# Side-chain replacements in a nanobody against an Imm33-like protein

The target was an Imm33-like domain-containing protein from Paraburkholderia.

Target sequence: MKNKSDTLEDLQKETCRKYDLSAIAPEGTVAVALDTIGKFPIYGERVALKDGEEVSWFFHCKSFFSKVDSYKSVQTEQLKDILPAASKFLGLPHGSGFVLDAEGNEQVWAIQNGAMGVRVQSHI

Starting nanobody, numbered sequentially along the chain: QVQLVESGGGLVQVGGSLRLSCVVSGSVSSLELMGWYRQAPGKRREMVADIRDDGTTNYAGSVKGRFTISRDNAKKTSYLQMNNVKPEDTGVYYCRLNAGWVYWGQGTQVTVSS

Computed backbone of the complex, before any changes:
Amino acid sequence: MKNKSDTLEDLQKETCRKYDLSAIAPEGTVAVALDTIGKFPIYGERVALKDGEEVSWFFHCKSFFSKVDSYKSVQTEQLKDILPAASKFLGLPHGSGFVLDAEGNEQVWAIQNGAMGVRVQSHI
Amino acid sequence: QVQLVESGGGLVQVGGSLRLSCVVSGSVSSLELMGWYRQAPGKRREMVADIRDDGTTNYAGSVKGRFTISRDNAKKTSYLQMNNVKPEDTGVYYCRLNAGWVYWGQGTQVTVSS
């Protein structure tokens, strides 16, 4: 379904609102393990930015841990074409992450007030 | 239900050593990646170290050469050996498990004092 209220920014705000989080706009560039695209689960993590860093988001598909050399920089606006199911999570605050499986079940974790909160939402 | 329980935190002198343990209870399909993260007051949580089921390790630059992660699959336990600790190592340490889903422990406090 297409309408003007389904903008990517609106979806990001709705996703954050679902988990009682305030959306924080993503940076213009994200990191994606492109050789994993098409597999599940989809993992995304938004790390804290250190001085001078411009990339906070790291995405990969299927269980592998970071080989930093396998991530490629991607313009954030292109994520909807490369990994569309992940785009709604882009507003999650730094320190957050998510898992999305092939059945549409999702898990989100975030730090609130200095404590870890983990939330799971099953596919309806 | 899966639970991760950290232990071994406490007070340690600068230059000292401390060993953290994380025990996984409950049914999981696999122990794909076990890790440790930390959070100092007023700061965001950062990765400290992780270890894959094949034994491959990864460390934050700030702890390389001082901290060692290991795991005992039979006990469903990961360990973080913290040597030559510094004041900046103070914080709450959380264990993490990737086993399809991601699981987090409740955290254990480590405080480095002079």

All structures and binding outcomes here came from prediction, and none was measured.

## E32D+D54W

With E32D+D54W, the binder's predicted hold on the target loosened greatly compared with the reference (the best design so far, here the starting one). E32 in CDR1 had only grazed target Y43 and S63, and D54 in CDR2 had no stable contact. The variant could not be placed reliably, and those sparse contacts did not explain why.

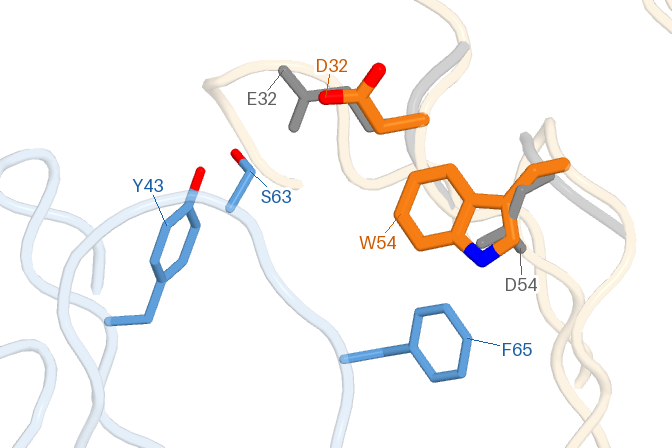
E32D+D54W overlaid on the earlier pose near target Y43, S63 and F65, with old side chains gray, new ones orange and target residues blue. Throughout, dashed lines are the polar contacts of just the one model drawn; the text counts only contacts that most of the models share.

## V102G

The binder with V102G was expected to bind far less avidly than the reference. V102 in CDR3 had rested against target Y43, V99 and W109, with a backbone hydrogen bond to Q107. No dependable pose emerged with glycine, probably because it removed the hydrophobic side chain and made that backbone more flexible.

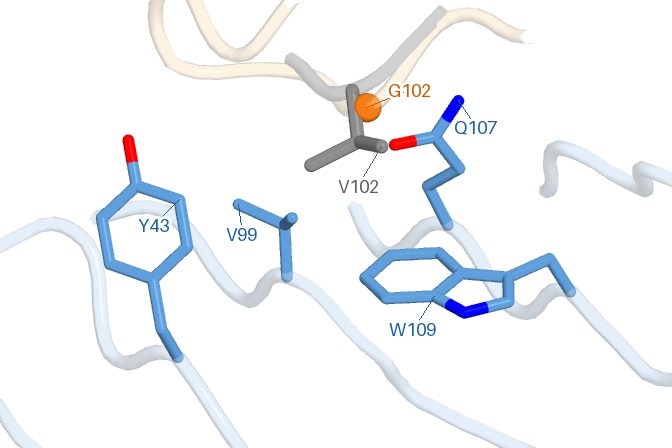
V102G overlaid on the earlier pose, with target Y43, V99, Q107 and W109.

## N58S

The replacement N58S left the modelled hold neither tighter nor looser. Neither asparagine nor serine at this CDR2 position touched the target consistently, so there was apparently little to lose.

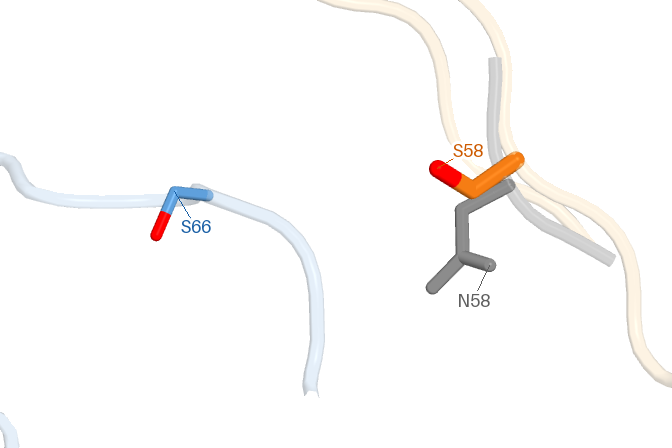
N58S near target S66.

## D54Y+R96D

With D54Y+R96D, the computed hold loosened sharply. R96 in CDR3 had formed a salt bridge with target E45, while binder D54 had no lasting contact. The variant had no trustworthy pose. Aspartate at 96 would face a like charge, a plausible cause, although D54Y could also have contributed.

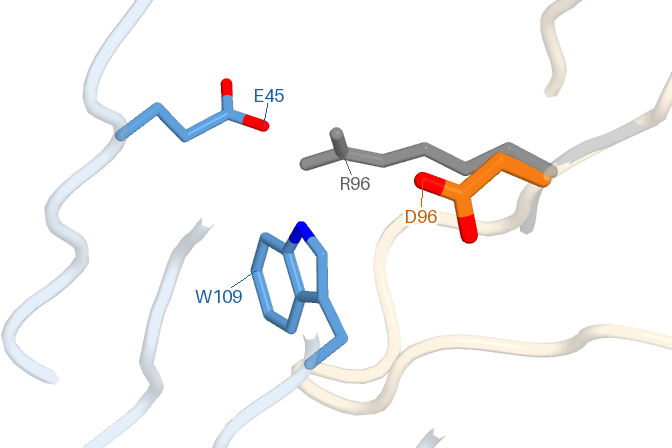
R96D overlaid on the earlier pose, with target E45 and W109.

## G100R

The G100R binder was predicted to bind about as avidly as the reference. Arginine kept this CDR3 position's backbone hydrogen bond to target Y43 and added salt bridges to target D101 and E103. Binder A99 also gained a backbone bond to Y43, while framework R44 lost contact with target H94. The new charge pairs brought no net benefit, perhaps because exposed charges are already well satisfied by water.

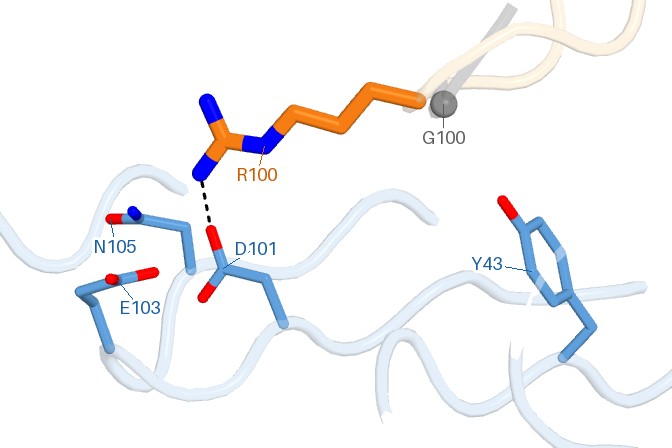
G100R with target Y43, D101, E103 and N105.

## R52P

R52P made little difference to the predicted hold. R52 in CDR2 had leaned on target F65; proline gave up that contact, and the pose shifted. The contact therefore seemed dispensable in this design.

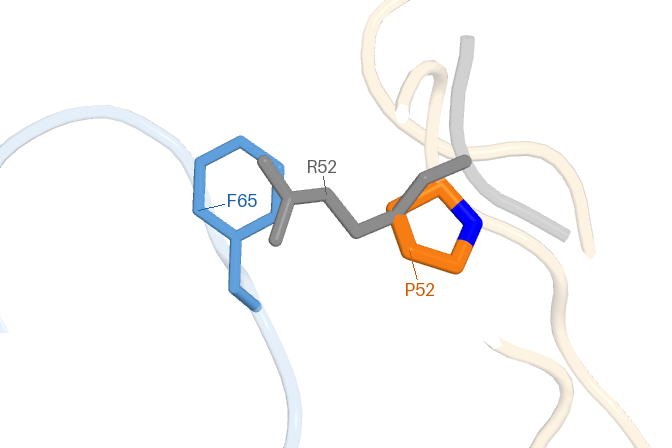
R52P near target F65.

## R52M

With R52M, the modelled hold was essentially unchanged. Methionine lay against target F65 as arginine had, while framework R45 lost its packing on target I111. Like proline, it suggested that the starting design did not need a charge at 52.

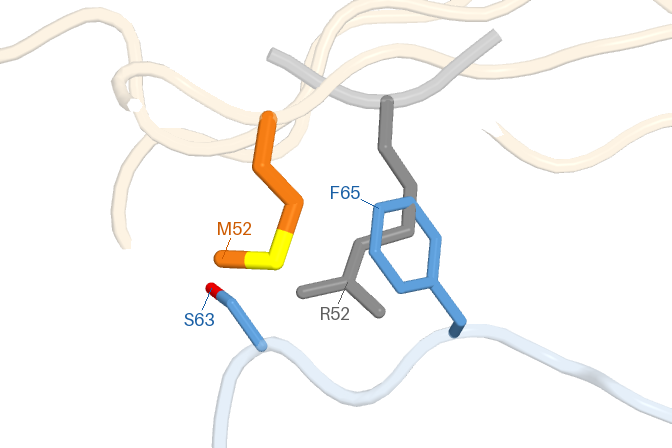
R52M with target S63 and F65.

## N58Q+G100K

The binder with N58Q+G100K was expected to bind more avidly than the reference. Q58 made a hydrogen bond to target S66, which the shorter asparagine had not. K100 kept the backbone bond to target Y43 and both packed against and formed a salt bridge with target D101. The pose shifted, and binder R44 lost contact with target H94.

Since arginine had also reached D101 without benefit, the salt bridge alone was not a sufficient explanation. The pair shared the credit, and this variant became the reference.

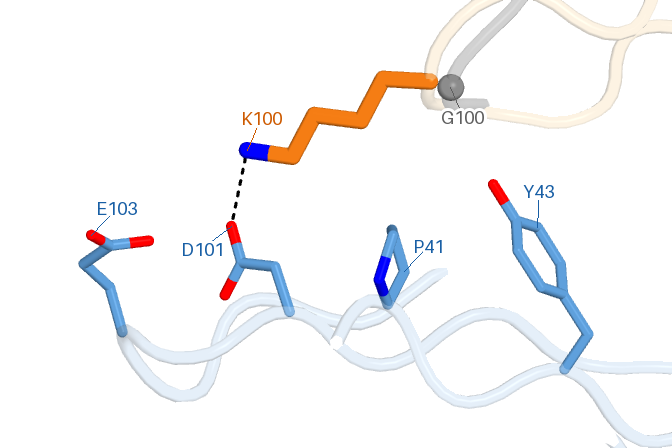
G100K with target P41, Y43, D101 and E103.

## W101M

The effect of W101M was a much looser predicted hold. W101 in CDR3 had spread across target V99, D101, N105, E106 and Q107. With methionine, no reliable complex was found. A thin, flexible chain probably could not cover the surface that the broad, rigid indole had.

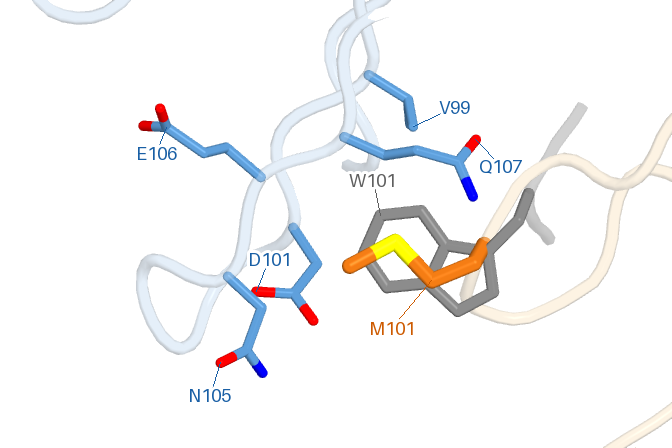
W101M with target V99, D101, N105, E106 and Q107.

## E32D+N98Q+V102A

With E32D+N98Q+V102A, the computed hold loosened considerably. A102 kept the backbone bond to target Q107 and the contact with W109, but no longer packed against Y43 or V99. Q98 in CDR3 brushed target Y43, V99 and W109, where N98 had brushed S63 and F65. Binder position 32 still only grazed target S63.

In the shifted pose, binder Y37 gained a hydrogen bond to target E45, and binder Y94 left target M116. Too small a side chain at 102 would fit the glycine result, though this variant did not isolate it.

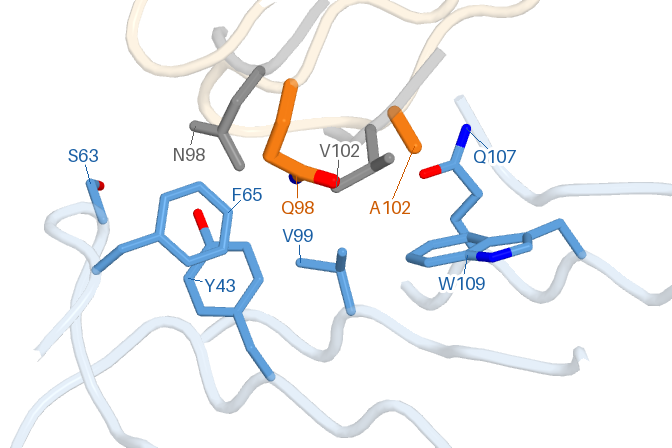
V102A and N98Q with target Y43, S63, F65, V99, Q107 and W109.

## V102I

The V102I binder was predicted to bind more avidly than the reference, and was carried forward. Isoleucine kept the backbone bond to target Q107 and the packing against Y43 and W109, though not V99. It gained no new partner, so its extra carbon may simply have filled the space by those aromatic rings better.

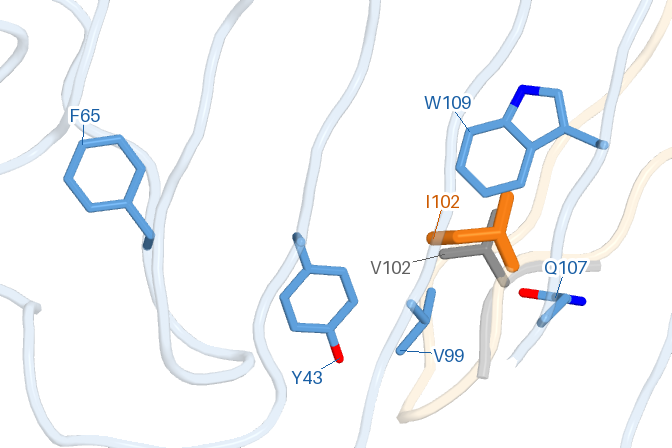
V102I with target Y43, F65, V99, Q107 and W109.

## R52D+I102V+Y103R

R52D+I102V+Y103R made the modelled hold far looser. In the reference, R52 had hydrogen-bonded to the backbone of target F64 and packed against S66; D52 only skimmed target K67. V102 kept target Q107 and W109 but lost Y43. R103 in CDR3 lost tyrosine's faint contact with target Q121, and binder E32 came away from target F64. Undoing V102I probably cost something, but the shares could not be separated.

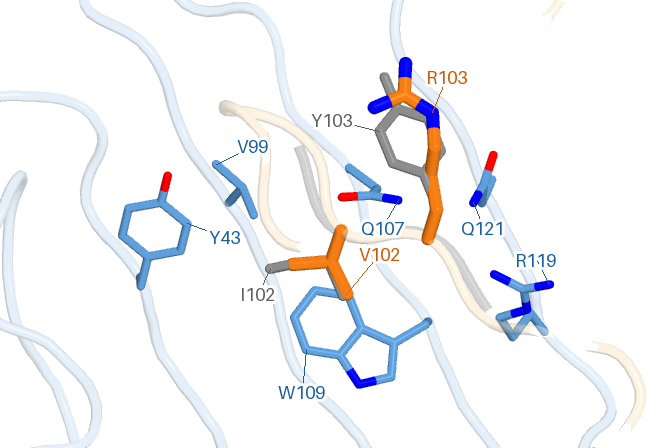
I102V and Y103R with target Y43, V99, Q107, W109, R119 and Q121.

## W101L+I102H+Y103T

With W101L+I102H+Y103T, the predicted hold weakened severely, and no credible pose remained. Binder W101 had covered target V99, N105, E106, Q107 and H123, I102 had sat against target Y43 and W109, and Y103 had just reached target Q121. A smaller side chain at 101 and a more polar one at 102 could each have spoiled that packing.

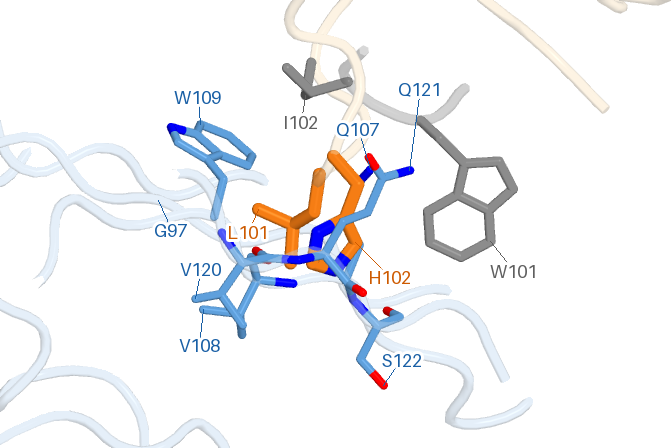
W101L and I102H overlaid on the earlier pose, with target G97, Q107, V108, W109, V120, Q121 and S122.

## R52H+Y103K

The binder with R52H+Y103K was expected to bind much less avidly than the reference. H52 barely reached target F64, losing arginine's hydrogen bond there and its contact with S66. K103 had no stable partner, and binder R45 lost its bond to the backbone of target G95. Position 52 might have mattered more in this pose than at the start. Alternatively, a positive charge at 103 was unfavorable, as R52D+I102V+Y103R also hinted.

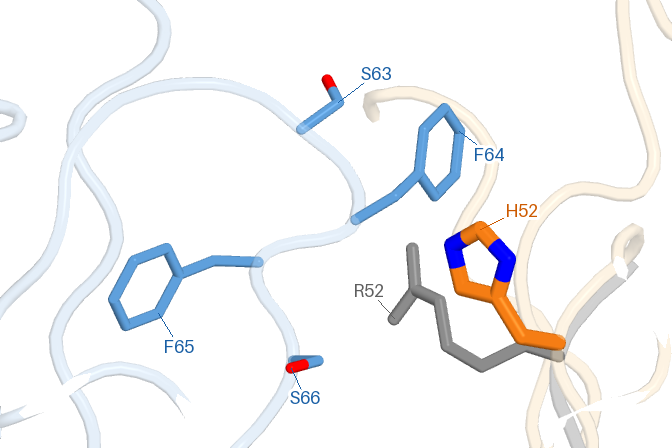
R52H with target S63, F64, F65 and S66.

## E32I+W101F

The computed hold with E32I+W101F was far looser. In the reference, E32 had packed against target S63 and F64 and hydrogen-bonded to the F64 backbone, a bond that isoleucine's side chain cannot make. Phenylalanine offered a smaller ring for the target surface around V99 and Q107. The pose became uncertain, and either replacement could have been responsible.

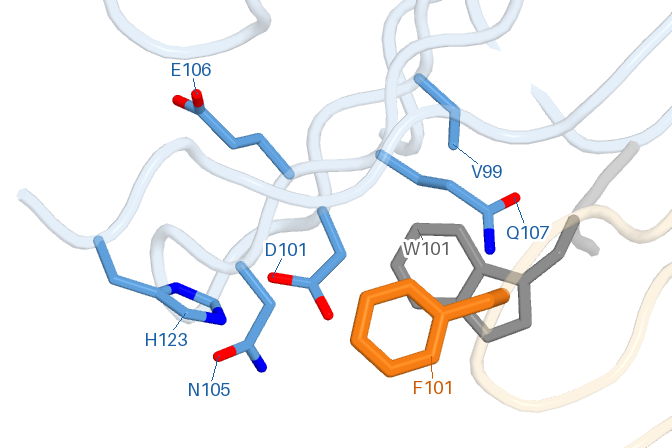
W101F with target V99, D101, N105, E106, Q107 and H123.

## R52Y+A99S+W101Y

With R52Y+A99S+W101Y, the modelled hold loosened markedly, leaving no dependable pose. Binder R52 had bonded to target F64, and binder A99 to target Y43 through its backbone, which serine could in principle still do. Tyrosine at 101 may have covered too little of tryptophan's patch, though the other replacements prevented a firm conclusion.

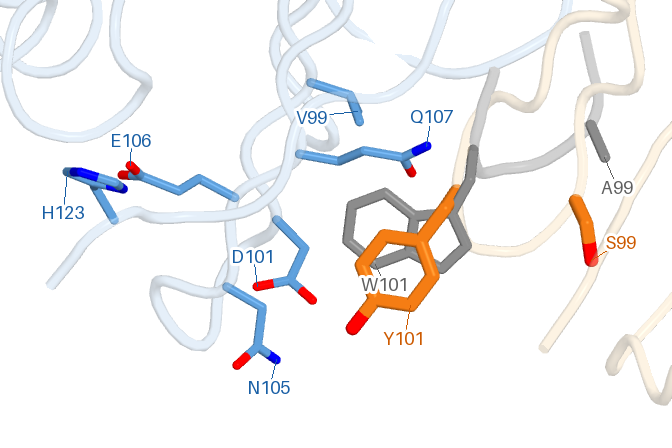
W101Y and A99S with target V99, D101, N105, E106, Q107 and H123.

## K100H+W101R+Y103W

The K100H+W101R+Y103W binder was predicted to bind far less avidly than the reference, and could not be positioned reliably. K100 had packed against target P41 and paired with target D101; histidine, shorter and mostly neutral, was a poor candidate for that salt bridge. Arginine at 101 again removed the indole, while W103 replaced a residue with only marginal contact. No single cause was isolated.

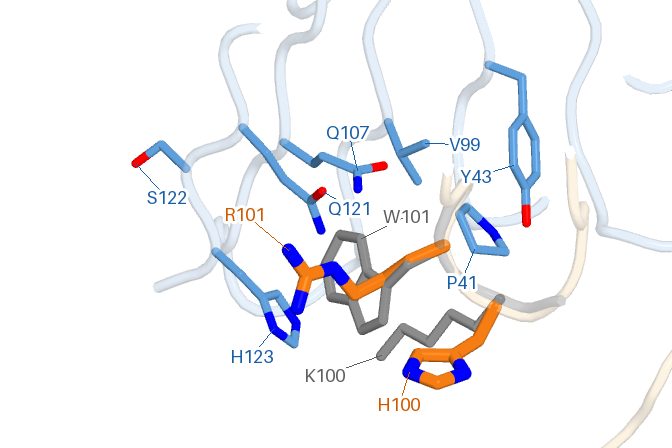
W101R and K100H overlaid on the earlier pose, with target P41, Y43, V99, Q107, Q121, S122 and H123.

## L33Y+D50T+N98D

L33Y+D50T+N98D tightened the predicted hold, and this variant became the reference. None of these positions, in CDR1, CDR2 and CDR3 respectively, touched the target consistently before or after. Elsewhere, framework Y94 and W104 gained packing against target I111, while binder R52 lost its bond to target F64. The effect may have been indirect, through loop shape, but the contacts did not show which replacement helped.

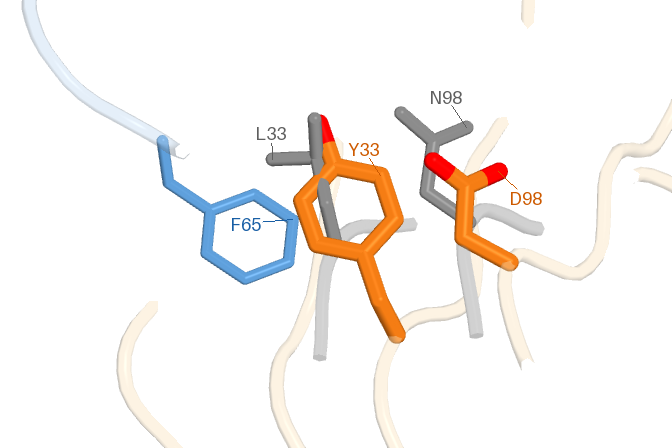
L33Y and N98D near target F65.

## K100Y

With K100Y, the computed hold loosened greatly. Tyrosine kept the packing against target P41 and D101 and the backbone bond to Y43, but lost the salt bridge to D101. Binder R44 also lost its hydrogen bond to the backbone of target A48 and its salt bridge with E53. Since uncharged glycine had served earlier, a bulky ring disturbing the fit may have mattered as well as the missing charge.

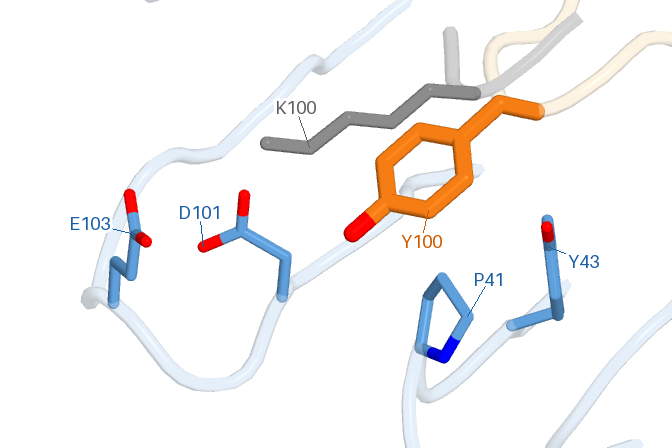
K100Y with target P41, Y43, D101 and E103.

## What this target wants from a binder

The best design overall carried L33Y+D50T+N58Q+N98D+G100K+V102I. It was predicted to bind far better than the starting nanobody, with a confidently modelled interface.

Final sequence: QVQLVESGGGLVQVGGSLRLSCVVSGSVSSLEYMGWYRQAPGKRREMVATIRDDGTTQYAGSVKGRFTISRDNAKKTSYLQMNNVKPEDTGVYYCRLDAKWIYWGQGTQVTVSS

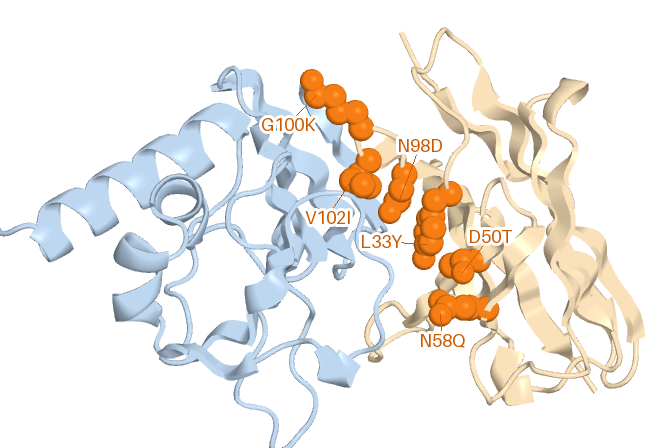
The whole final complex, with the target pale blue, the binder pale orange and the side chains that differ from the start as orange spheres.

The predictions favored a CDR3 that lay against the target's strands, with backbone hydrogen bonds from binder 100 to target Y43 and from binder 102 to target Q107. They favored tryptophan at 101, covering target V99 and N105 to Q107. Every variant without it fared much worse, aromatic substitutes included, although only methionine was tested alone. At 102 they favored a branched hydrophobic side chain against target Y43 and W109, with isoleucine ahead of valine and glycine far behind.

Positive side chains suited the target's acidic residues: binder R96 opposite E45, and binder K100 beside D101. The framework also took part in the final model, with binder R45, Y94 and W104 against target I111, W104 against W109, and R44 paired with E53. Binder R52 rested on target F65 but had been replaceable early on. Y33, T50, Q58 and D98 were favored only as parts of combinations.

The predictions argued against removing W101, shrinking 102 or putting tyrosine at 100. Less certainly, they disfavored an acid at 96 and replacements of E32, D54 or Y103, all tested only alongside other changes.